The target is a HicB-like antitoxin domain-containing protein from the Patescibacteria group: MKKKYLIKTIHGEFYALIWFDKRDKVYFVSIPTFPGVITEARSLAEAKKYAGEVIELQCLAALDEKKIIVDDTKHVHGKFARSGTFSLVI

The starting binder is a nanobody, numbered sequentially along its chain: QVQLQESGGGLVQPGGSLRLSCAASGSIDSDFSMGWYRQAPGKQRELVAAITDGRQPVYADSVKGRFTISRDNAKNTVYLQMNSLKPEDTAVYYCTALNLAEGLAYWGQGTQVTVSS

Co-folded model of the target and the binder:
Amino acid sequence: MKKKYLIKTIHGEFYALIWFDKRDKVYFVSIPTFPGVITEARSLAEAKKYAGEVIELQCLAALDEKKIIVDDTKHVHGKFARSGTFSLVI
Amino acid sequence: QVQLQESGGGLVQPGGSLRLSCAASGSIDSDFSMGWYRQAPGKQRELVAAITDGRQPVYADSVKGRFTISRDNAKNTVYLQMNSLKPEDTAVYYCTALNLAEGLAYWGQGTQVTVSS
Repeated sequence: MKKKYLIKTIHGEFYALIWFDKRDKVYFVSIPTFPGVITEARSLAEAKKYAGEVIELQCLAALDEKKIIVDDTKHVHGKFARSGTFSLVI
Repeated sequence: QVQLQESGGGLVQPGGSLRLSCAASGSIDSDFSMGWYRQAPGKQRELVAAITDGRQPVYADSVKGRFTISRDNAKNTVYLQMNSLKPEDTAVYYCTALNLAEGLAYWGQGTQVTVSS
């Protein structure tokens, strides 16, 4: 059964879905707001850590594209380009 | 300041293989997460694979089992082994290096991968 965890990062709060797969004997991590990406962990604690790292990867890529991030608790996170360029909400 | 140089792209038939390399130079260390994003014409840039500073690989679902990311920290180089290539893998592949703690992102120029009969 997948369980939902709120992961807090410097760029926002996002839900991660974490579950143990008995066949592969690992925890899987998925992040609904950044779909189509999966990672594995050996424990729940590692899964939460890796979820935070994946969220931050995706946030930094979006911010570099001049997007603004609306996290899963509806806080807006984003920076205009350092040179003053403005971008759209993700 | 970090500079990234991709290599290894090209034209390949479906089912073929390519190995992408990305060498990083400048002010980079093992604390950077490194990886690959890709962008097909008319599509948004998407994550393909990355190695975070926790050393755990992450993959897009669409490439898991076919692509393998690896990293040589001594050379600050990341590799993407791309097997069982499909036409859907056609895109410009961008290397990235990210310092998550400082919010710093660097991107390469991109290398074209084309999978076509």

The site combines a helical stretch of the target, from Lys49 to Glu65, with a strand running from Val37 to Glu40. The binder's CDR2 lies along the strand, while its framework and CDR3 meet the helix. All structures and binding effects here come from computation, not experiment. Each mutant is built on the best design so far, the template, and compared with it.

What happens with Val58Gln and Leu98Phe together? The binder's Val58, in CDR2, rests on target Thr39 and Val54, and its Leu98, in CDR3, on target Leu57 and Leu60. The mutant scores far below the template. It has no reliable pose, so neither the added polarity nor the added bulk can be singled out.

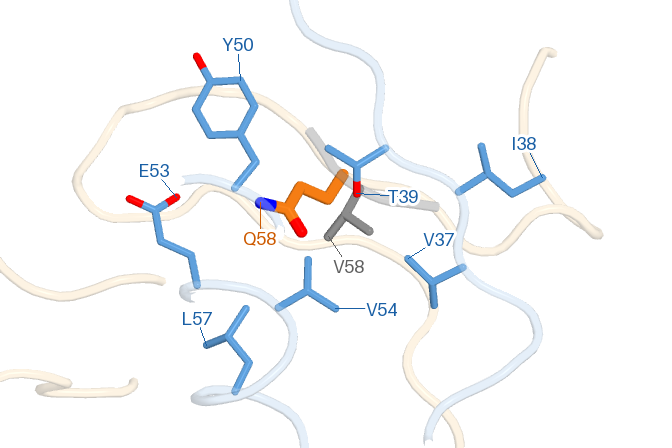
Val58Gln near target Val37, Thr39 and Val54, with the old side chain gray, the new one orange and target residues blue. Only one of the repeated predictions is pictured each time, with dashes for its possible hydrogen bonds; the description keeps to bonds found in a majority of the models.

How about Asp53Tyr, Val58Leu and Leu100Ala? The binder's Asp53, in CDR2, sits near the like-charged target Glu53, and its Leu100, in CDR3, lies against target Glu53 and Glu56. Computed binding hardly moves. The tyrosine only grazes Glu53, Leu58 shifts to target Val37, and the alanine keeps Glu56. Relief of repulsion may offset lost contact.

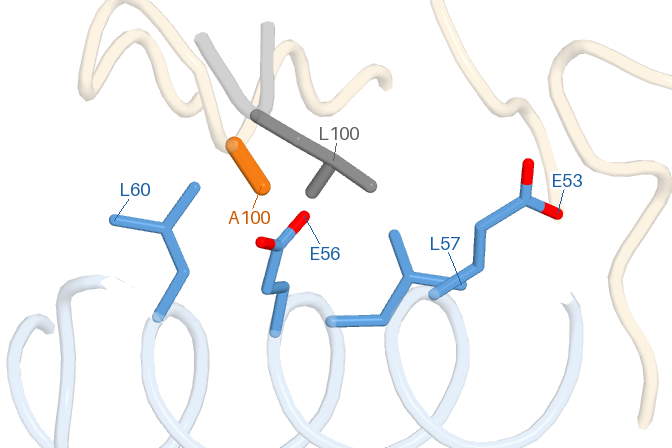
Leu100Ala with target Glu53, Glu56, Leu57 and Leu60.

Does Arg55Gly matter, at a CDR2 position with no lasting target contact? The mutant ranks level with the template. Glycine makes no steady contact either, so the arginine seems dispensable here.

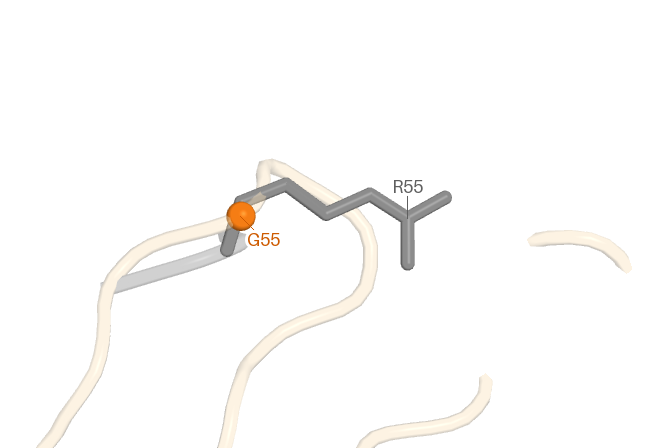
Arg55Gly, with no target residue close enough to draw.

What of Gly54Leu with Leu100Ile? The binder's Gly54, in CDR2, brushes target Lys49, Tyr50 and Glu53, while Leu100 meets the two glutamates. The ranking is essentially unchanged. Leu54 finds no stable partner, and Ile100 touches what leucine did, so the interface apparently gains nothing.

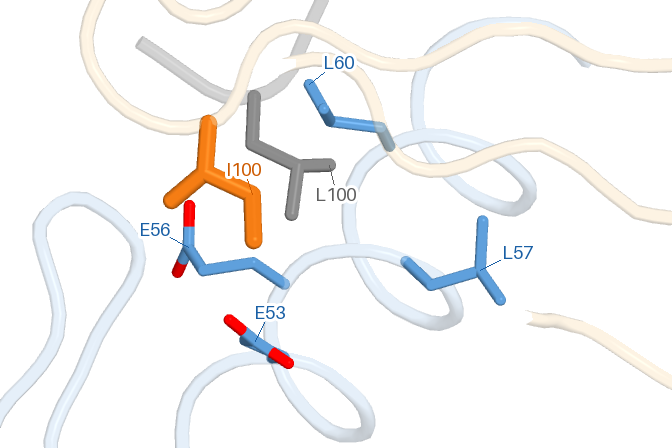
Leu100Ile beside target Glu53, Glu56, Leu57 and Leu60.

What does Pro57Leu do? This CDR2 proline hydrogen-bonds through its backbone to target Thr39. Computed binding goes up, and the mutant becomes the template. Leucine keeps that bond, while the neighboring binder Gln56 gives up its bond to the target's Glu40 backbone, settles against Thr39 and bonds to Glu53. The benefit is probably indirect, through the way the loop sits.

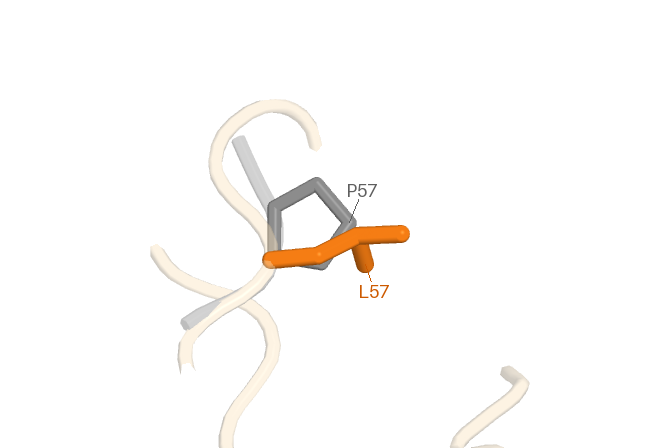
Pro57Leu, with no target residue within drawing range.

Now what about Ser33Asp, Val58Ile and Leu98Val? The binder's Ser33, in CDR1, skims target Leu57; Val58 touches target Val54, and Leu98 both target leucines. This mutant ranks lower. Asp33 has no steady contact, Ile58 keeps Val54, and Val98 no longer reaches Leu60. Hydrogen bonds from binder Thr52 and Gln56 to target Glu53 vanish, as does one from binder Gln44 to target Lys67. A shortened hydrophobic side chain and an extra acid near an acidic helix are both plausible causes.

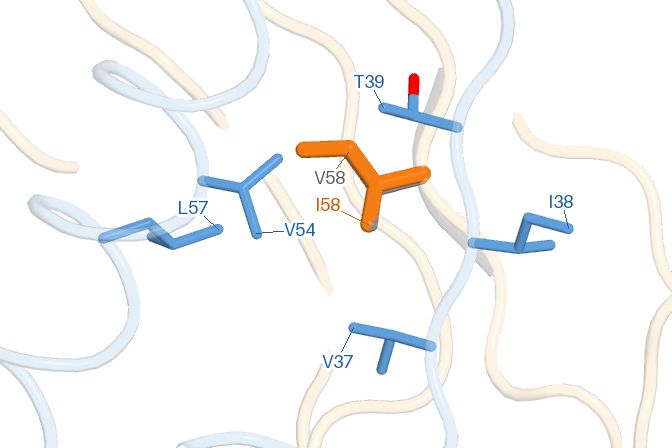
Val58Ile among target Val37, Thr39, Val54 and Leu57.

How does Leu57Ser fare, where the binder's leucine bonds to target Thr39 through its backbone? It scores below the template. The backbone bond survives, but binder Gln56 returns to the target's Glu40 backbone and loses its Thr39 packing and Glu53 bond. Since serine and proline give a similar arrangement, leucine seems to do more than simply remove the proline ring.

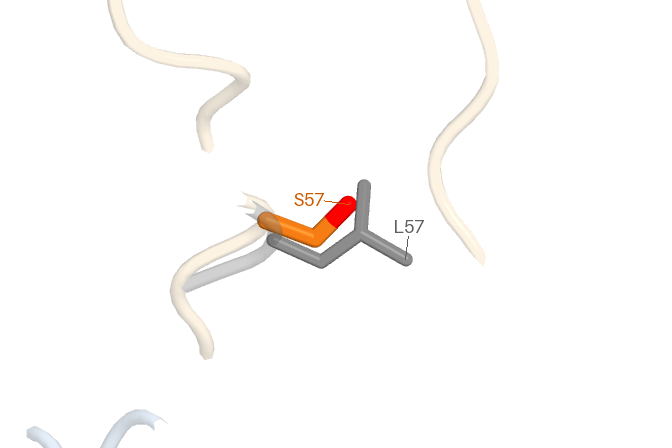
Leu57Ser, with no target residue near enough to show.

What follows from Ser33Phe and Leu100Met? Binder Ser33 just reaches target Leu57, and Leu100 now covers target Glu53, Glu56 and Leu57. Computed binding stays about the same. The phenylalanine lies on Glu53 and Leu57, while methionine retains only Glu56, and binder Thr52 loses its bond to Glu53. One loop appears to take over surface that the other gives up.

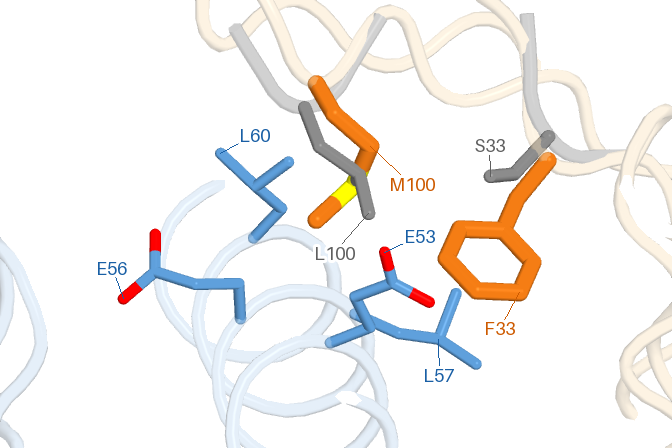
Leu100Met and Ser33Phe with target Glu53, Glu56, Leu57 and Leu60.

And Leu57Val with Leu98Lys? The binder's Leu57 makes the backbone bond to target Thr39, and its Leu98 covers the target's Leu57 and Leu60. Computed binding drops steeply, and no dependable pose emerges. A charge against two leucines is a likely problem, though the valine could contribute.

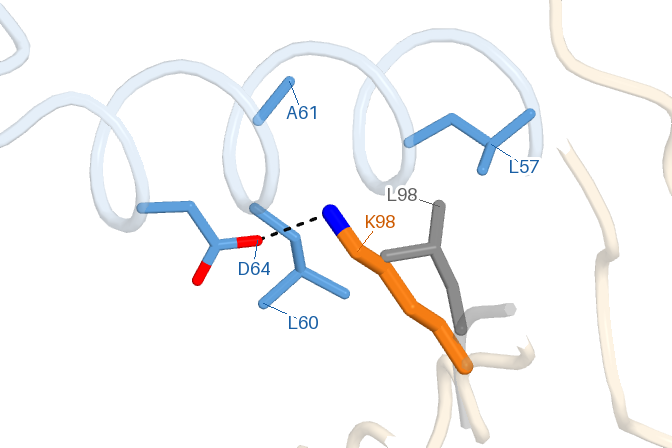
Leu98Lys near target Leu57, Leu60, Ala61 and Asp64.

What do Thr52Pro and Gln56Arg bring to CDR2? Binder Thr52 hydrogen-bonds to target Glu53, while Gln56 bonds to Thr39 and Glu53 and leans on Tyr50. The pair ranks far lower, and its placement is uncertain. Proline removes a hydroxyl and constrains the backbone, and arginine adds length and charge; either could upset the loop.

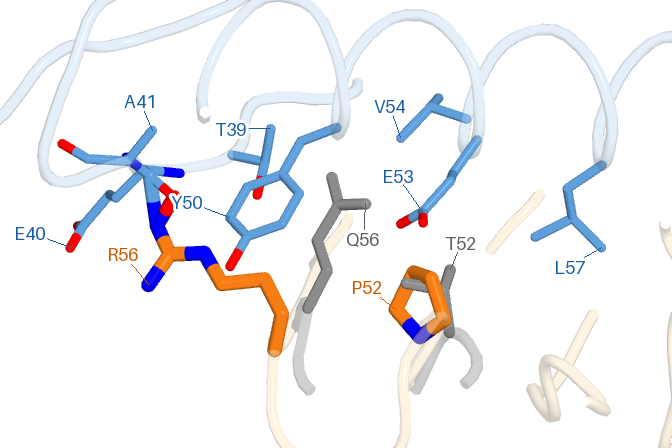
Gln56Arg and Thr52Pro near target Thr39, Glu40, Tyr50 and Glu53.

What about Leu98Arg alone, at the binder position covering target Leu57 and Leu60? The mutant scores below the template. Arginine keeps Leu60 and forms a salt bridge with target Asp64, but leaves Leu57. Binder Leu100 also lets go of both glutamates, and Gln56 of Glu53. An exposed ion pair seemingly cannot repay those losses.

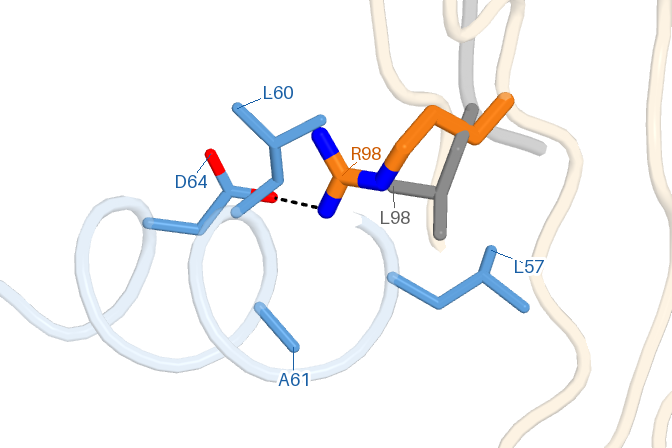
Leu98Arg with target Leu57, Leu60, Ala61 and Asp64.

What comes of Gly54Ser, when the binder's glycine has no steady contact in this template? Computed binding goes up, and the serine is carried forward. It hydrogen-bonds to target Glu53. A small hydroxyl side chain suits a nearby carboxylate, which may be why serine helps where leucine found no partner.

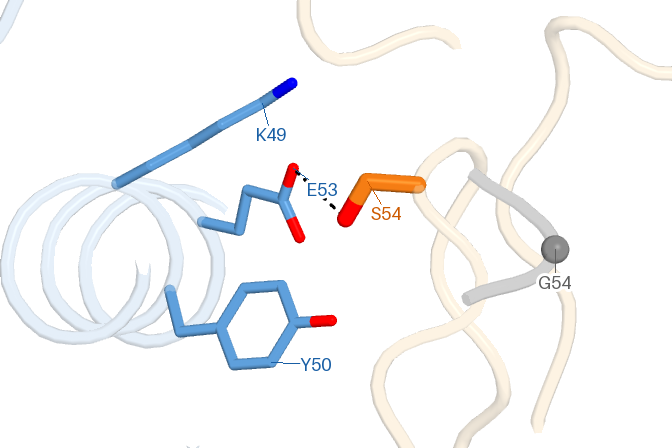
Gly54Ser with target Lys49, Tyr50 and Glu53, the old binder laid onto the new pose.

How does Ser33Met do, replacing the binder serine that grazes target Leu57? It ranks lower. Methionine rests on Leu57, and the binder's framework Tyr37 and Leu47 join it, but Leu100 loses target Glu53 and Leu57. Contact is redistributed, which does not clearly explain the decline.

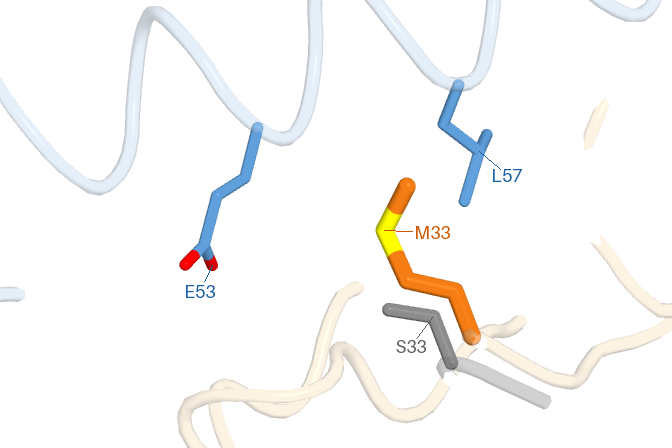
Ser33Met beside target Glu53 and Leu57.

What happens with Thr52Asn, Gly103Asp and Leu104Phe? Binder Thr52 bonds to and lies against target Glu53, while the two CDR3 residues only brush target Leu60. Computed binding goes down. Asn52 makes just glancing contacts, and Phe104 still only skims Leu60. Asp103 reaches target Ile10 and bonds to His11, but sits near the like-charged Glu56. Binder Leu57 gains helix contacts, yet Ser54 and Gln56 lose bonds to target Glu53 and Thr39, respectively. Weakened CDR2 bonding and repulsion may both count.

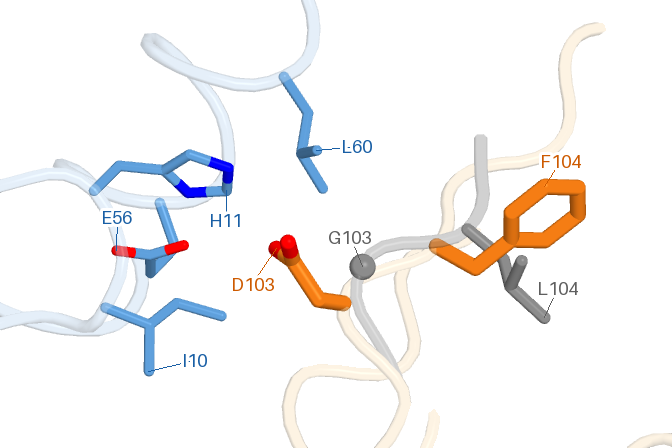
Gly103Asp and Leu104Phe with target Ile10, His11, Glu56 and Leu60.

And if Ser33Met comes with Thr52Ser and Gln56Leu? Binder Ser33 skims target Leu57, Thr52 bonds to target Glu53, and Gln56 bonds to Thr39, Glu53 and the Tyr50 backbone. The mutant scores above the template and replaces it. Met33 covers target Glu53 and Leu57, Ser52 keeps the Glu53 bond, and Leu56 nestles against target Thr39, Tyr50 and Val54. The binder's Ser54 adds a backbone bond to Tyr50, and its Tyr37 and Leu47 reach target Leu57, while Leu100 loses contacts. Hydrophobic burial may outweigh the glutamine's bonds, but no single substitution can take the credit.

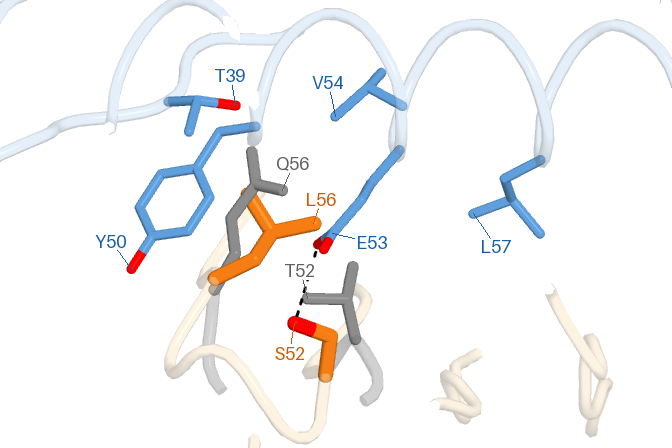
Gln56Leu and Thr52Ser among target Thr39, Tyr50, Glu53, Val54 and Leu57.

What does Met33Thr do, where the binder's methionine spans target Glu53 and Leu57? Computed binding falls. Threonine makes no lasting contact, although binder Leu100 regains target Glu56. Methionine's reach thus seems useful in this template, even though it was unfavorable in the earlier one.

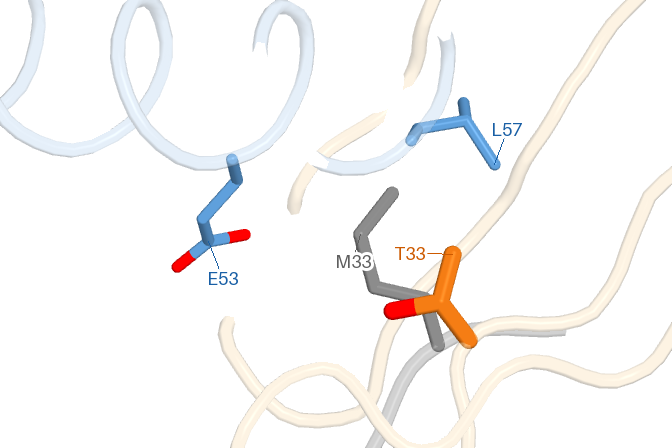
Met33Thr with target Glu53 and Leu57.

How about Val58Thr, at a binder position touching target Val37 and Val54? The mutant ranks about even with the template. The similarly shaped threonine keeps Val54 and bonds to target Thr39, but leaves Val37. Binder Ser54 loses its Glu53 bond, and Leu56 shifts from Thr39 toward Glu53. Gains and losses probably cancel.

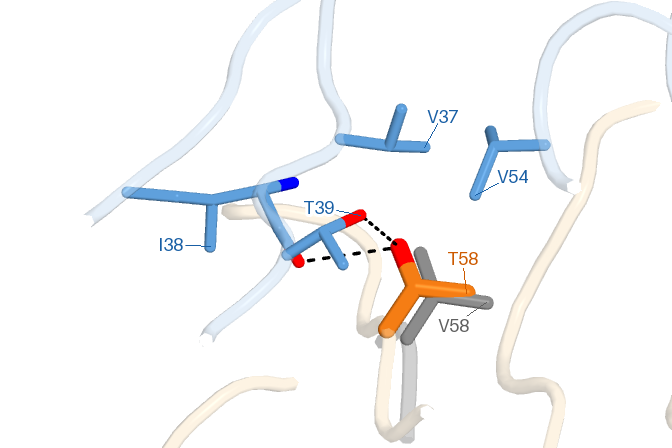
Val58Thr beside target Val37, Ile38, Thr39 and Val54.

What is the effect of Ser54Arg? The binder's serine bonds to target Glu53 and, through its backbone, to Tyr50. This mutant ranks lower. Arginine keeps the backbone bond and forms a salt bridge with Glu53, but it approaches the positive target Lys49, and binder Ser52 loses its Glu53 bond. A small neutral donor appears better suited to a spot between opposite charges.

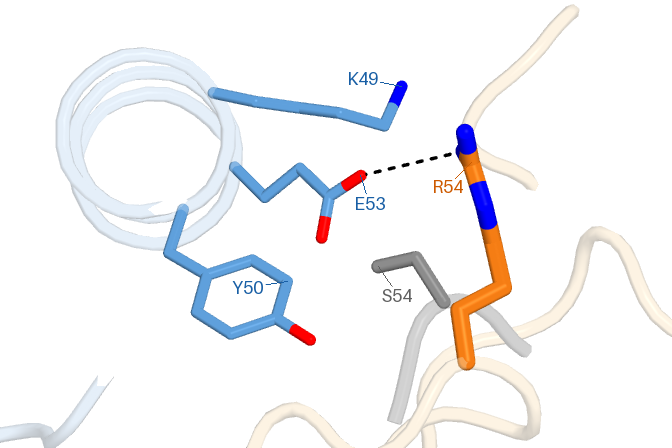
Ser54Arg with target Lys49, Tyr50 and Glu53.

What about Asp31Ile with Arg55Gly? Both binder residues sit near like charges, Asp31 in CDR1 by target Glu53 and Arg55 by target Arg42. Computed binding goes up, and both substitutions are kept. Ile31 has no steady contact, Gly55 bonds through its backbone to target Tyr50, and binder Phe32 comes to rest on Glu53. Relief of repulsion is a reasonable explanation. Arg55Gly alone was neutral, but in a different template, so the credit cannot be divided.

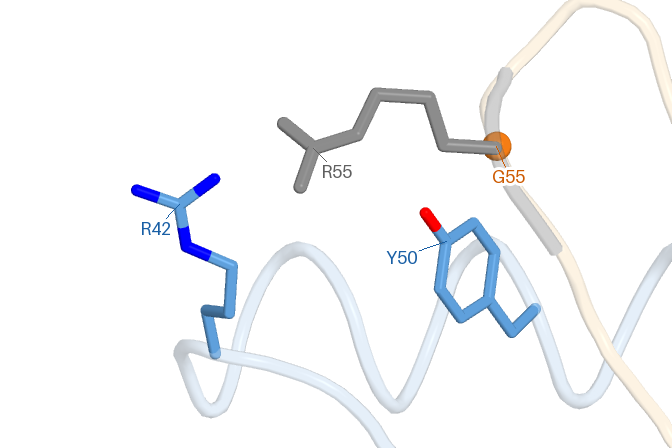
Arg55Gly near target Arg42 and Tyr50.

This last mutant is the best overall, scoring far above the start with a confidently predicted interface. It carries Asp31Ile, Ser33Met, Thr52Ser, Gly54Ser, Arg55Gly, Gln56Leu and Pro57Leu: QVQLQESGGGLVQPGGSLRLSCAASGSIDSIFMMGWYRQAPGKQRELVAAISDSGLLVYADSVKGRFTISRDNAKNTVYLQMNSLKPEDTAVYYCTALNLAEGLAYWGQGTQVTVSS

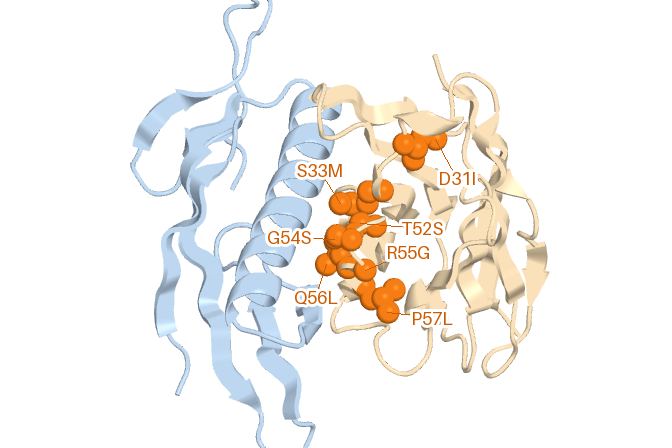
The final complex, target pale blue and binder pale orange, with side chains that differ from the start as orange spheres.

So what does this target want from a binder? The predictions favor hydrophobic cover for its helix: binder Leu98 on target Leu57 and Leu60, Leu56 on Tyr50 and Val54, and Val58, or the similarly sized threonine, on Val54. Binder Met33 helps over target Glu53 and Leu57, but only in the company of Ser52 and Leu56 among the backgrounds tried. Target Glu53 is best served by small hydrogen-bond donors, the binder's Ser52 and Ser54. At binder position 57, leucine is favored, apparently for its effect on the loop.

The unchanged anchors carry the rest of the modelled interface. Binder Tyr59 and Asp61 pair backbone to backbone with target Ile38 and Gly36; Tyr37, Leu47 and Trp107 lie along the helix; and Arg45 and Lys64 form salt bridges with target Asp64, Glu65 and Glu40.

The predictions argue against replacing binder Leu98, since every mutant that did so ranked lower, and against arginine at binder position 54 or 98, salt bridge or not. More tentatively, they favor avoiding like charges near target Glu53, Glu56 and Arg42.